The target is an acylphosphatase from Hyphomicrobiales, possibly a single domain of it.

Target sequence: MSTPRPVSVRLVFRGRDLGAGFAAFAAERLARYALDGRVVATGPSEVAVEAAGHPALVDMLEVGCSIGPLDAVVLDVERRDGPA

Starting antibody Fv, numbered sequentially along each chain: VH: EVQLVESGGGLVQPGGSLRLSCAASGFDLYYAWIHWVRQAPGKGLEWVASIRSVLGAISYADSVKGRFTISADTSKNTAYLQMNSLRAEDTAVYYCARSVLGRFDYWGQGTLVTVSS VL: DIQMTQSPSSLSASVGDRVTITCRASQSIDNNLAWYQQKPGKAPKLLIYSADLLESGVPSRFSGSRSGTDFTLTISSLQPEDFATYYCQQNYESPVTFGQGTKVEIK

Folding the sequences together gives this model.
Amino acid sequence: MSTPRPVSVRLVFRGRDLGAGFAAFAAERLARYALDGRVVATGPSEVAVEAAGHPALVDMLEVGCSIGPLDAVVLDVERRDGPA
Amino acid sequence: EVQLVESGGGLVQPGGSLRLSCAASGFDLYYAWIHWVRQAPGKGLEWVASIRSVLGAISYADSVKGRFTISADTSKNTAYLQMNSLRAEDTAVYYCARSVLGRFDYWGQGTLVTVSS
Amino acid sequence: DIQMTQSPSSLSASVGDRVTITCRASQSIDNNLAWYQQKPGKAPKLLIYSADLLESGVPSRFSGSRSGTDFTLTISSLQPEDFATYYCQQNYESPVTFGQGTKVEIK
């Protein structure tokens, strides 16, 4: 019946072999979950993502990207709630 | 490269109709918030309408409700603004813009609509 | 609806000057404010979002700040390319609304 209030987050994923492949993976998950957002920084060891929407879908984005595509190794995730 | 290109502006009589197009490239319009924002000559910016196709979400400014219809054809990656019952105060440059998290990060060059007898 | 009131409406300044533009919201909008630059015949360009965050590719001489419902855009050392009209915009609630603009002119 009632829907949870949307949340806004900044997620920073750190690890190895991230880069453009990981960024594309994150962008696909944003689209799949209909989250508003974008990949804001892309590097081989760090990718940052902004997202807003249903809190359960934001949580799923974080979990999904922490697993990542087969050829990336995610070692750490930093999450900051609200506009950063 | 993200681009938005408006077309369809022109001169039209009061009470007339016009359809604007916004061709998007460099991103999939289906997932994006797309907006029409207008600017009367020498005046400020006024939000007109918004659409996000993936959510079926559409909204309008009170000044255009019942007269304007925003739509999208995602197979053509194009948004539209159907403007009916046009008035002189609708005279403006109409911009198509994308937003992310409530801010407009990409804009087209605009198309001029002039409503005059 | 949330009204955004900019001041001044216009100002004249010289290259190198520090320029300050103010925007006041008619109610609390938290940090949900963006600043845009518009040159004649061109579309607006995003400068600042979330009140004080710099958009990628925007020079560091641009900065934003917030005190309650008062928001400030500062250009620390005005350059020739900064002569333009500046708009604030709230995204706290629908309808999205803009300030009426501040024109920055060469002295």
């Amino acid at each position: 019946m009632s829907t949870p209030r949307p949340v806004s987050v900044r997620l920073v994923f750190r690890g190895r072999d991230l880069g453009a492949g990981f960024a594309a993976f994150a962008a696909e998950r944003l689209a799949r979950y209909a989250l508003d957002g974008r990949v804001v920084a892309t590097g081989p060891s760090e990718v940052a993502v902004e997202a807003a929407g249903h809190p359960a879908l934001v949580d799923m984005l974080e979990v999904g990207c922490s697993i990542g595509p087969l050829d990336a190794v995610v070692l750490d995730v930093e999450r900051r709630d609200g506009p950063a | 490269e993200v681009q938005l290109v408006e077309s369809g502006g022109g001169l039209v009589q009061p009470g007339g109709s016009l359809r604007l197009s916004c061709a998007a490239s460099g991103f999939d319009l289906y997932y994006a918030w797309i907006h029409w924002v207008r600017q009367a000559p020498g005046k400020g910016l006024e939000w007109v309408a918004s659409i996000r196709s993936v959510l079926g979400a559409i909204s309008y400014a009170d000044s255009v409700k019942g007269r304007f219809t925003i739509s999208a054809d995602t197979s053509k990656n194009t948004a539209y603004l159907q403007m009916n019952s046009l008035r002189a105060e609708d005279t403006a440059v109409y911009y198509c813009a994308r937003s992310v998290l409530g801010r407009f990060d990409y804009w087209g060059q605009g198309t001029l609509v002039t409503v005059s007898s | 609806d949330i009204q955004m009131t900019q001041s001044p409406s216009s100002l004249s300044a010289s290259v190198g000057d520090r320029v300050t533009i103010t925007c006041r919201a008619s109610q609390s909008i938290d940090n949900n404010l963006a600043w845009y630059q518009q040159k004649p015949g061109k579309a607006p360009k995003l400068l600042i979002y979330s009140a004080d965050l710099l958009e990628s590719g925007v020079p560091s001489r641009f900065s934003g700040s917030r005190s309650g419902t008062d928001f400030t855009l500062t250009i620390s050392s005005l350059q020739p390319e900064d002569f333009a009209t500046y708009y604030c915009q709230q995204n706290y609630e629908s309808p999205v609304t803009f300030g009426q603009g501040t024109k920055v002119e060469i002295k």

All structures and binding outcomes here are computed, and none has been tested by experiment.

Design 1 makes the mutation heavy p.Leu101Ile in CDR-H3. The leucine hydrogen-bonds through its backbone to target Asp36 and rests against Asp36, Gly37, Glu50 and Ala52. Predicted affinity improves over the starting antibody, making this the current lead. Isoleucine keeps those contacts and adds target Ala51, although light Asn31 loses touch with target Pro83. Branching closer to the backbone probably fits these target strands more snugly.

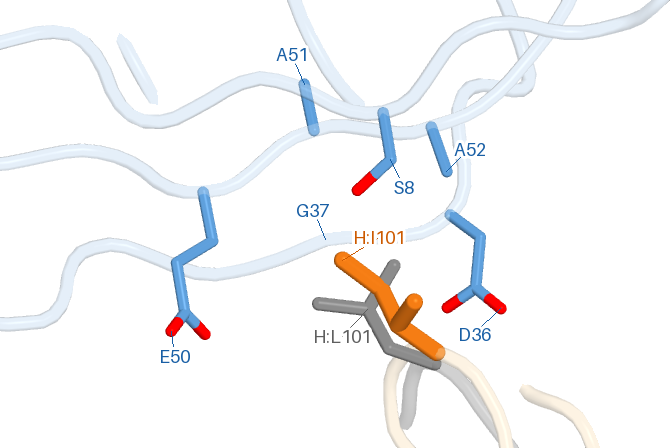
Heavy p.Leu101Ile near target Asp36, Glu50 and Ala51, with the old side chain gray, the new one orange and target residues blue. In every panel, a dashed line is a polar contact in that particular model; the discussion ignores those that don't recur across predictions.

Design 2 tries light p.Asn32Arg in CDR-L1, where the asparagine only grazes target Pro83. The substitution is predicted to be neutral for affinity and is not kept. Arginine lies more fully against the proline, but that alone appears to add little.

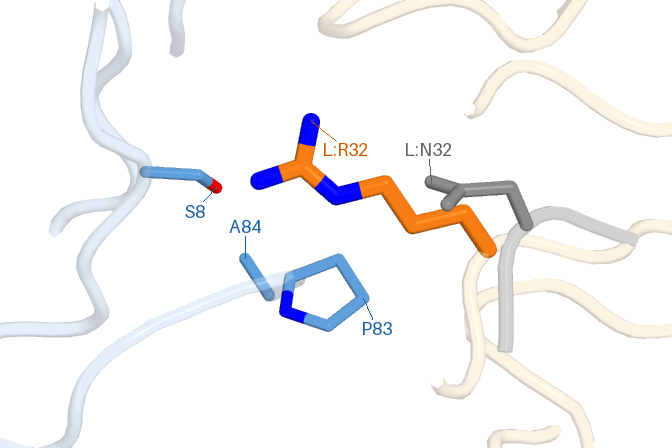
Light p.Asn32Arg beside target Ser8, Pro83 and Ala84.

Design 3 pairs heavy p.Ile101Val with heavy p.Gly102Phe. Ile101 sits on the target strands around Asp36 and Ala51, and Gly102 just brushes Asp36. In the model, this variant seems to bind far less strongly than the current lead, and it is dropped. No reliable pose emerges. Valine may underfill the site, or phenylalanine may crowd a loop that needs glycine's flexibility.

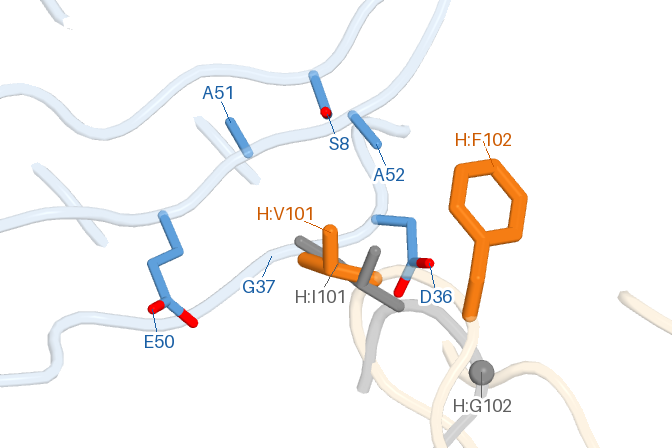
Heavy p.Ile101Val and p.Gly102Phe with target Asp36, Gly37, Glu50 and Ala52.

Design 4 combines heavy p.Tyr31Asn in CDR-H1 with light p.Tyr49Arg in the framework. Heavy Tyr31 leans on target Ala31, while light Tyr49 touches and hydrogen-bonds to target Glu50. The predicted outcome against the current lead is a gain, and both mutations carry forward. Heavy Asn31 hardly reaches Ala31, but light Arg49 forms a salt bridge with Glu50. That pairing plausibly outweighs the nearby positive charges of target Arg10 and Arg38, though the two mutations are not tested apart.

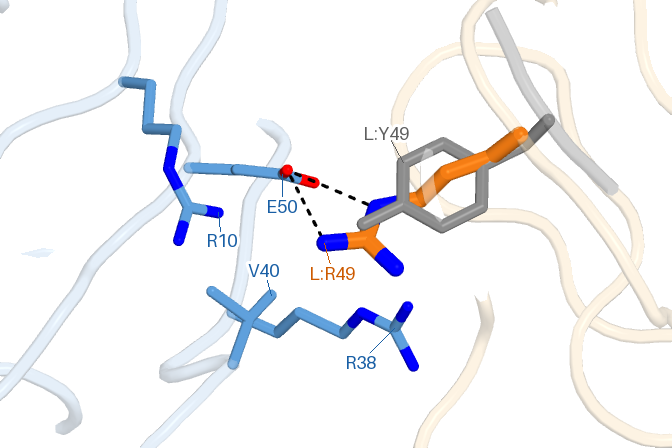
Light p.Tyr49Arg among target Arg10, Arg38, Val40 and Glu50.

Design 5 introduces light p.Asn31Asp, p.Asn32Arg and p.Ser50Phe. In the current lead, Asn31 contacts target Pro83, Asn32 skims it, and Ser50 in CDR-L2 has no stable partner. Modelled binding goes up, so this becomes the current lead. Asp31 forms a salt bridge with target Arg10, and Phe50 lies over target Arg10 and Glu50. Arg32 rests on Pro83 and hydrogen-bonds to its backbone and to target Ser8, at the cost of approaching Arg10. Since Arg32 alone was neutral earlier, the gain likely depends on the accompanying acid, the ring, or both.

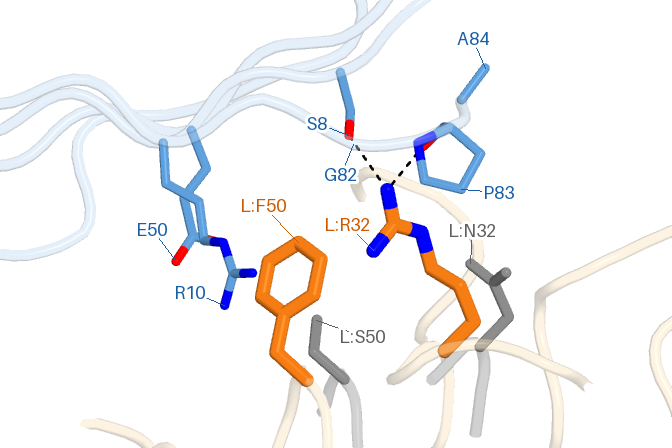
Light p.Asn32Arg and p.Ser50Phe with target Ser8, Arg10, Glu50 and Pro83.

Design 6 makes heavy p.Ala57Asp in CDR-H2 and light p.Arg32Tyr. Ala57 has no steady contact, while Arg32 engages target Ser8 and Pro83 near the like-charged Arg10. The variant gives a predicted affinity gain and takes over as the current lead. Tyr32 preserves the hydrogen bonds and proline packing without the positive charge, and light Asp30 now pairs with target Arg80. Heavy Asp57 stays clear of the target, so relief of repulsion is the likelier explanation, though it is not isolated.

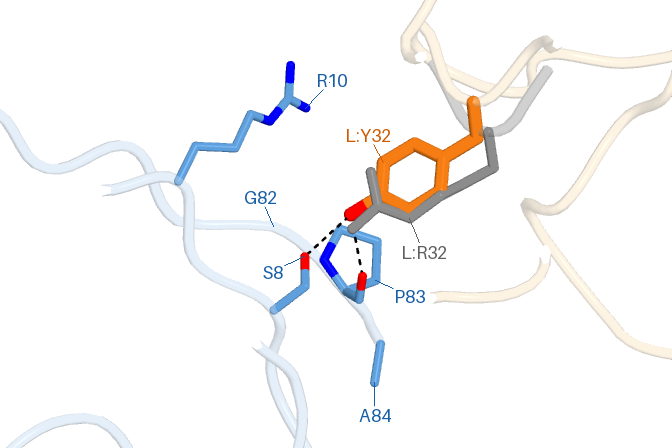
Light p.Arg32Tyr beside target Ser8, Arg10 and Pro83.

Design 7 tests heavy p.Asn31Arg with light p.Asp30Gly. Asn31 lightly touches the target from Leu30 to Leu35, and Asp30 holds the salt bridge to target Arg80. Computed affinity is greatly diminished, and the current lead stands. Heavy Arg31 hydrogen-bonds to the backbone of target Ala31, but light Gly30 only grazes target Pro83 and Ala84, and light Asp31 loses its bridges to target Arg10 and Arg80. The loss of this charge network probably outweighs the new bond.

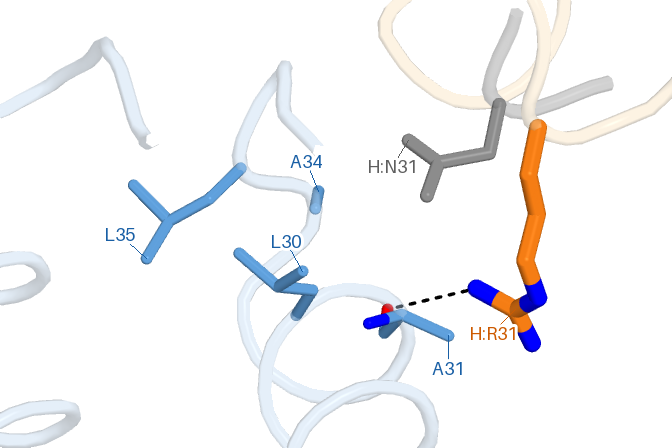
Heavy p.Asn31Arg next to target Leu30, Ala31, Ala34 and Leu35.

Design 8 brings together heavy p.Arg52Ser, light p.Asp31Gly and light p.Phe50Pro. Arg52 hydrogen-bonds to the backbone of target Ala34 and Leu35, Asp31 pairs with target Arg10 and Arg80, and Phe50 covers target Arg10 and Glu50. The substitutions sharply reduce predicted affinity and are discarded. The model cannot place the antibody with confidence. Each replacement removes a contacting side chain, so any could be responsible.

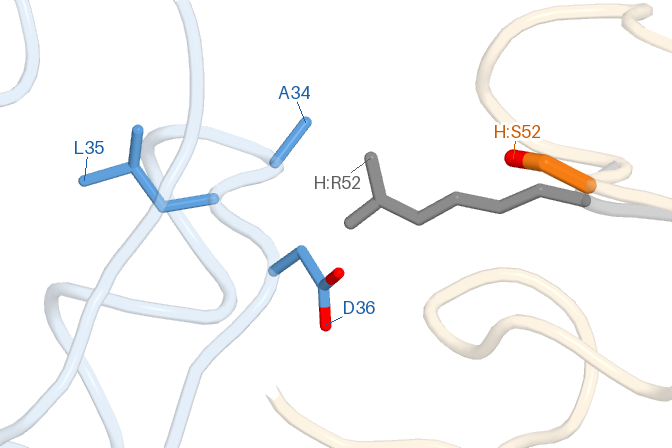
Heavy p.Arg52Ser, laid onto the earlier pose, with target Ala34, Leu35 and Asp36.

Design 9 carries heavy p.Arg103Lys, heavy p.Asp105Glu and light p.Arg49Asp. Both arginines form salt bridges with target Glu50, and Asp105 forms one with target Arg38. This variant appears in the prediction to bind much less strongly than the current lead, which stays. Lys103 and Glu105 keep their bridges, but Glu105 and Asp49 both put negative charge near Glu50, where repulsion is a likely cost. Light Asp30, Asp31 and Tyr32 also lose their bonds to target Arg80, Arg10 and Ser8, respectively.

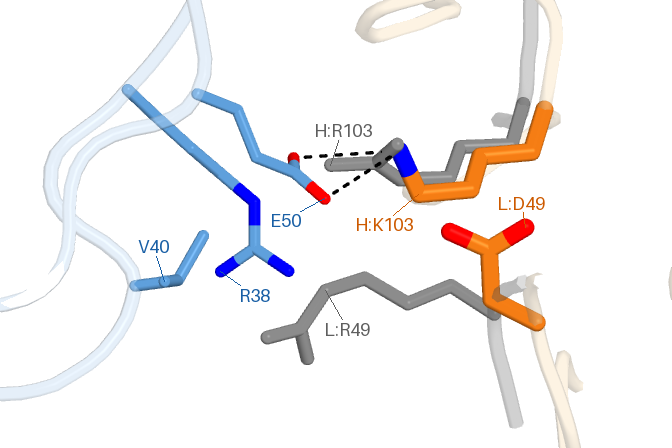
Light p.Arg49Asp and heavy p.Arg103Lys with target Arg38, Val40 and Glu50.

Design 10 makes light p.Leu53Thr in CDR-L2 and light p.Val96Pro in CDR-L3. Leu53 scarcely meets target Glu50, and Val96 has no lasting contact. Compared with the current lead, the computed outcome is a wash, and neither mutation is adopted. Neither new residue engages the target, which suggests that these positions contribute little directly.

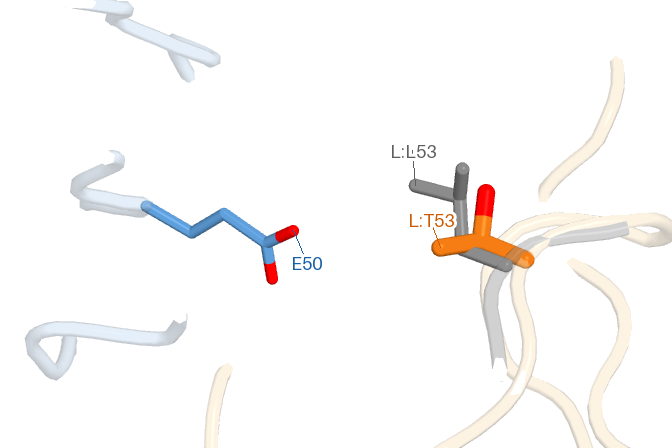
Light p.Leu53Thr near target Glu50.

Design 11 combines heavy p.Ile101Phe with light p.Asp30Gly and p.Asp31Asn. Ile101 sits against target Glu50, Ala51 and Ala52, while the aspartates together hold target Arg10 and Arg80. Modelled binding falls steeply, and the current lead is unchanged. No trustworthy pose is found. The ring may be too bulky for the isoleucine's site, and removing both acids leaves those target arginines without their partners.

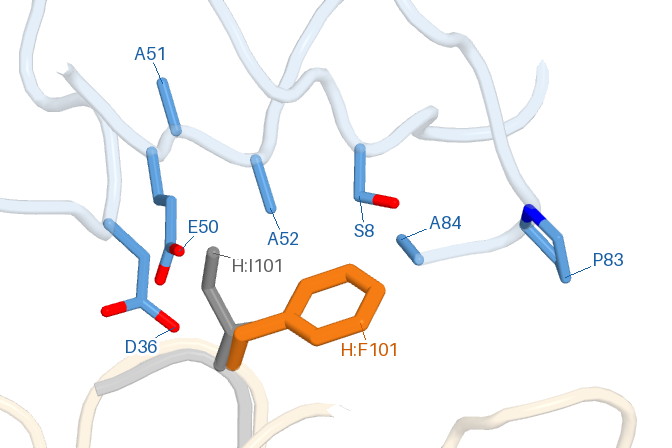
Heavy p.Ile101Phe, laid onto the earlier pose, with target Asp36, Glu50, Ala51 and Ala52.

Design 12 pairs heavy p.Arg103Tyr with light p.Tyr32Glu. Arg103 bridges to target Glu50, and Tyr32 hydrogen-bonds to target Ser8 and the Pro83 backbone. The variant shows a large predicted affinity loss and is set aside. Tyr103 makes no stable contact, Glu32 keeps only the proline packing, and light Asp30 and Asp31 lose their salt bridges. A third consecutive acid may unsettle CDR-L1, but the missing bridge to Glu50 could matter as much.

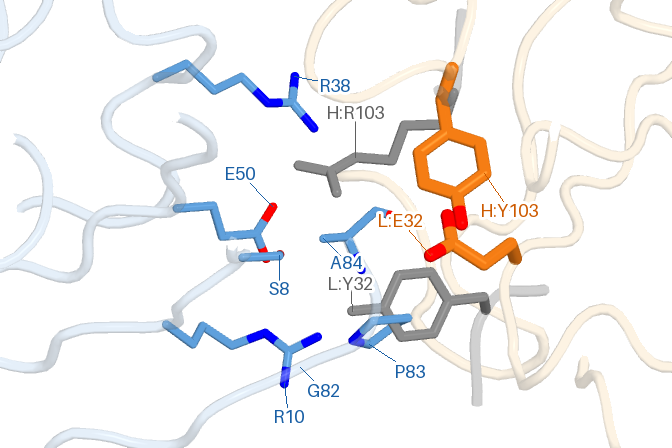
Light p.Tyr32Glu and heavy p.Arg103Tyr with target Ser8, Arg38, Glu50 and Pro83.

Design 13 introduces heavy p.Trp33Tyr, heavy p.Ile101Trp and light p.Arg49Tyr. Trp33 rests on target Asp36, Ile101 on target Glu50 through Ala52, and Arg49 touches target Val40 while pairing with Glu50. Predicted affinity is far below that of the current lead, so nothing is kept. The complex has no dependable pose. Tryptophan plausibly overfills position 101, although the lost salt bridge and the smaller ring at 33 may contribute.

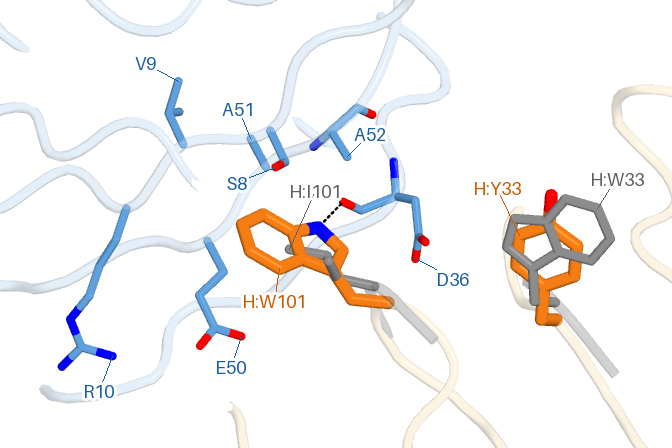
Heavy p.Ile101Trp and p.Trp33Tyr with target Asp36, Glu50, Ala51 and Ala52.

Design 14 makes heavy p.Arg52Phe and p.Ile101Phe. Arg52 bonds to the backbone of target Ala34 and Leu35, and the Ile101 backbone bonds to target Asp36. The substitutions are predicted to reduce affinity and are not carried forward. The antibody shifts, placing Phe52 on target Pro6 and Gly53, and Phe101 on target Ser8 through Arg10 and Arg80 through Gly82. Heavy Trp33, Val54 and Val100 lose their contacts with target Asp36, Ala34 and Gly37. Phenylalanine cannot supply arginine's hydrogen bonds and may not fit at 101, which would explain the move.

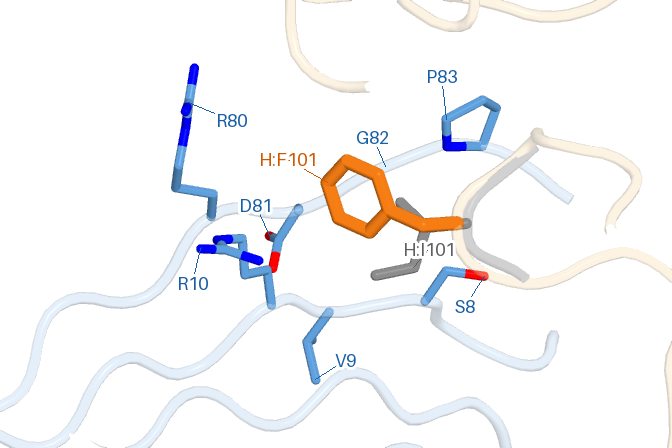
Heavy p.Ile101Phe, with the old binder laid onto the new pose, near target Ser8, Arg10, Arg80 and Gly82.

Design 15 tests light p.Asp30Asn and p.Phe50Ile. Asp30 pairs with target Arg80, and Phe50 spans target Arg10 and Glu50. The model suggests much weaker binding than for the current lead, which remains in place. Asn30 settles on target Pro83, Ile50 only brushes Glu50, and light Asp31 loses its bridge to Arg10. Similar size apparently does not replace charge at 30, or a branched chain does not replace a flat ring at 50, or both.

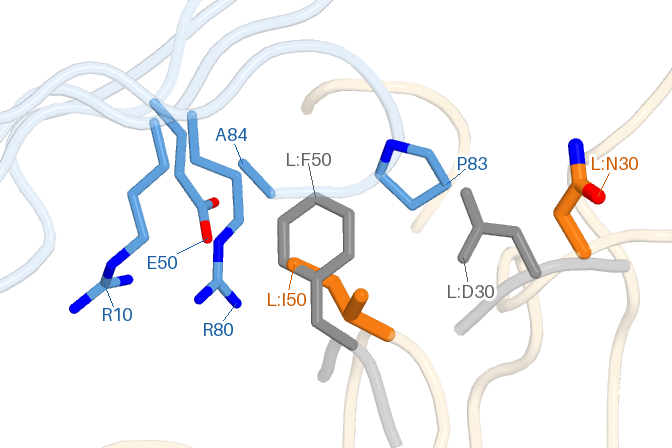
Light p.Phe50Ile and p.Asp30Asn with target Arg10, Glu50, Arg80 and Pro83.

Design 16 makes light p.Tyr32Asn alone, restoring the starting residue. The tyrosine lies on target Pro83 and hydrogen-bonds to its backbone and to target Ser8. The predicted outcome is a large loss, and the current lead keeps its tyrosine. Asparagine still touches Pro83 but makes neither hydrogen bond, and the bridges from light Asp30 to target Arg80 and from light Asp31 to target Arg10 disappear. This single mutation suggests that Tyr32 both grips the target and positions the neighboring acids.

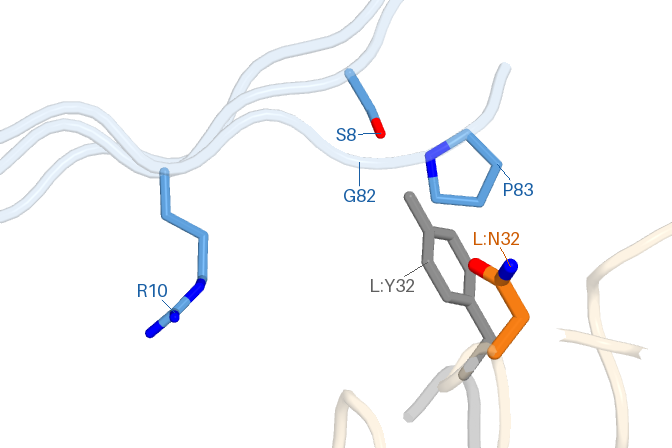
Light p.Tyr32Asn beside target Ser8, Arg10 and Pro83.

Design 17 combines heavy p.Trp33Ala with light p.Tyr32Val. Trp33 contacts target Asp36, while Tyr32 holds target Ser8 and Pro83. Computed binding is far down from the current lead, and the mutations are rejected. The prediction settles on no clear pose. Valine lacks tyrosine's reach and hydroxyl, and alanine removes a broad packing surface, so both may contribute.

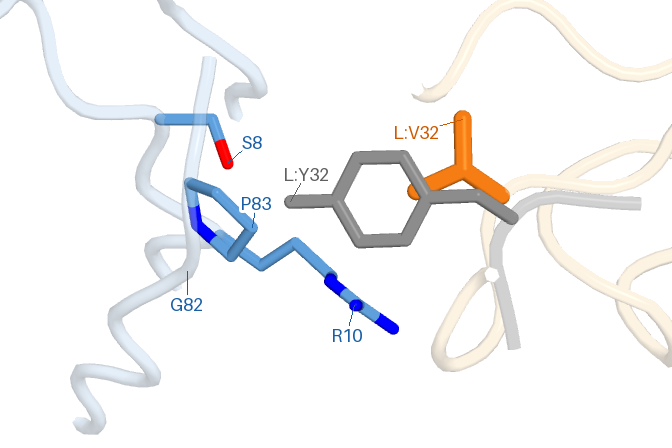
Light p.Tyr32Val, laid onto the earlier pose, with target Ser8, Arg10 and Pro83.

The best overall is design 6, which has a confidently modelled interface and is predicted to bind far better than the starting antibody. It carries heavy p.Tyr31Asn, p.Ala57Asp and p.Leu101Ile, and light p.Asn31Asp, p.Asn32Tyr, p.Tyr49Arg and p.Ser50Phe.

Final sequence: VH: EVQLVESGGGLVQPGGSLRLSCAASGFDLYNAWIHWVRQAPGKGLEWVASIRSVLGDISYADSVKGRFTISADTSKNTAYLQMNSLRAEDTAVYYCARSVIGRFDYWGQGTLVTVSS VL: DIQMTQSPSSLSASVGDRVTITCRASQSIDDYLAWYQQKPGKAPKLLIRFADLLESGVPSRFSGSRSGTDFTLTISSLQPEDFATYYCQQNYESPVTFGQGTKVEIK

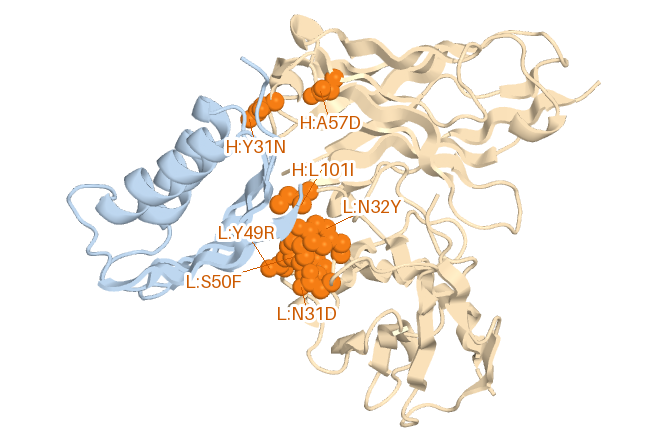
The final complex, with the target pale blue, the binder pale orange and side chains that differ from the start as orange spheres.

Against this target, the predictions favor matched charges around a compact hydrophobic contact. Heavy Ile101 fits against target Glu50 through Ala52, while heavy Trp33, Arg52, Val54 and Val100 hold the stretch from target Ala34 to Arg38, with Arg52 bonding to its backbone. Target Glu50 suits positive partners at heavy 103 and light 49, and target Arg38 pairs with heavy Asp105 and light Glu55. Target Arg10 and Arg80 suit aspartates at light 30 and 31, with an aromatic ring at light 50 covering Arg10. Light Tyr32, the residue with the clearest individual support, holds target Ser8 and Pro83, and light Tyr92 also rests on that proline.

The predictions disfavor shorter side chains at light 32. They also argue against valine or aromatics at heavy 101, acids beside target Glu50, neutralizing light 30 or 31, and replacing heavy Trp33 or Arg52, although these were tried only alongside other mutations.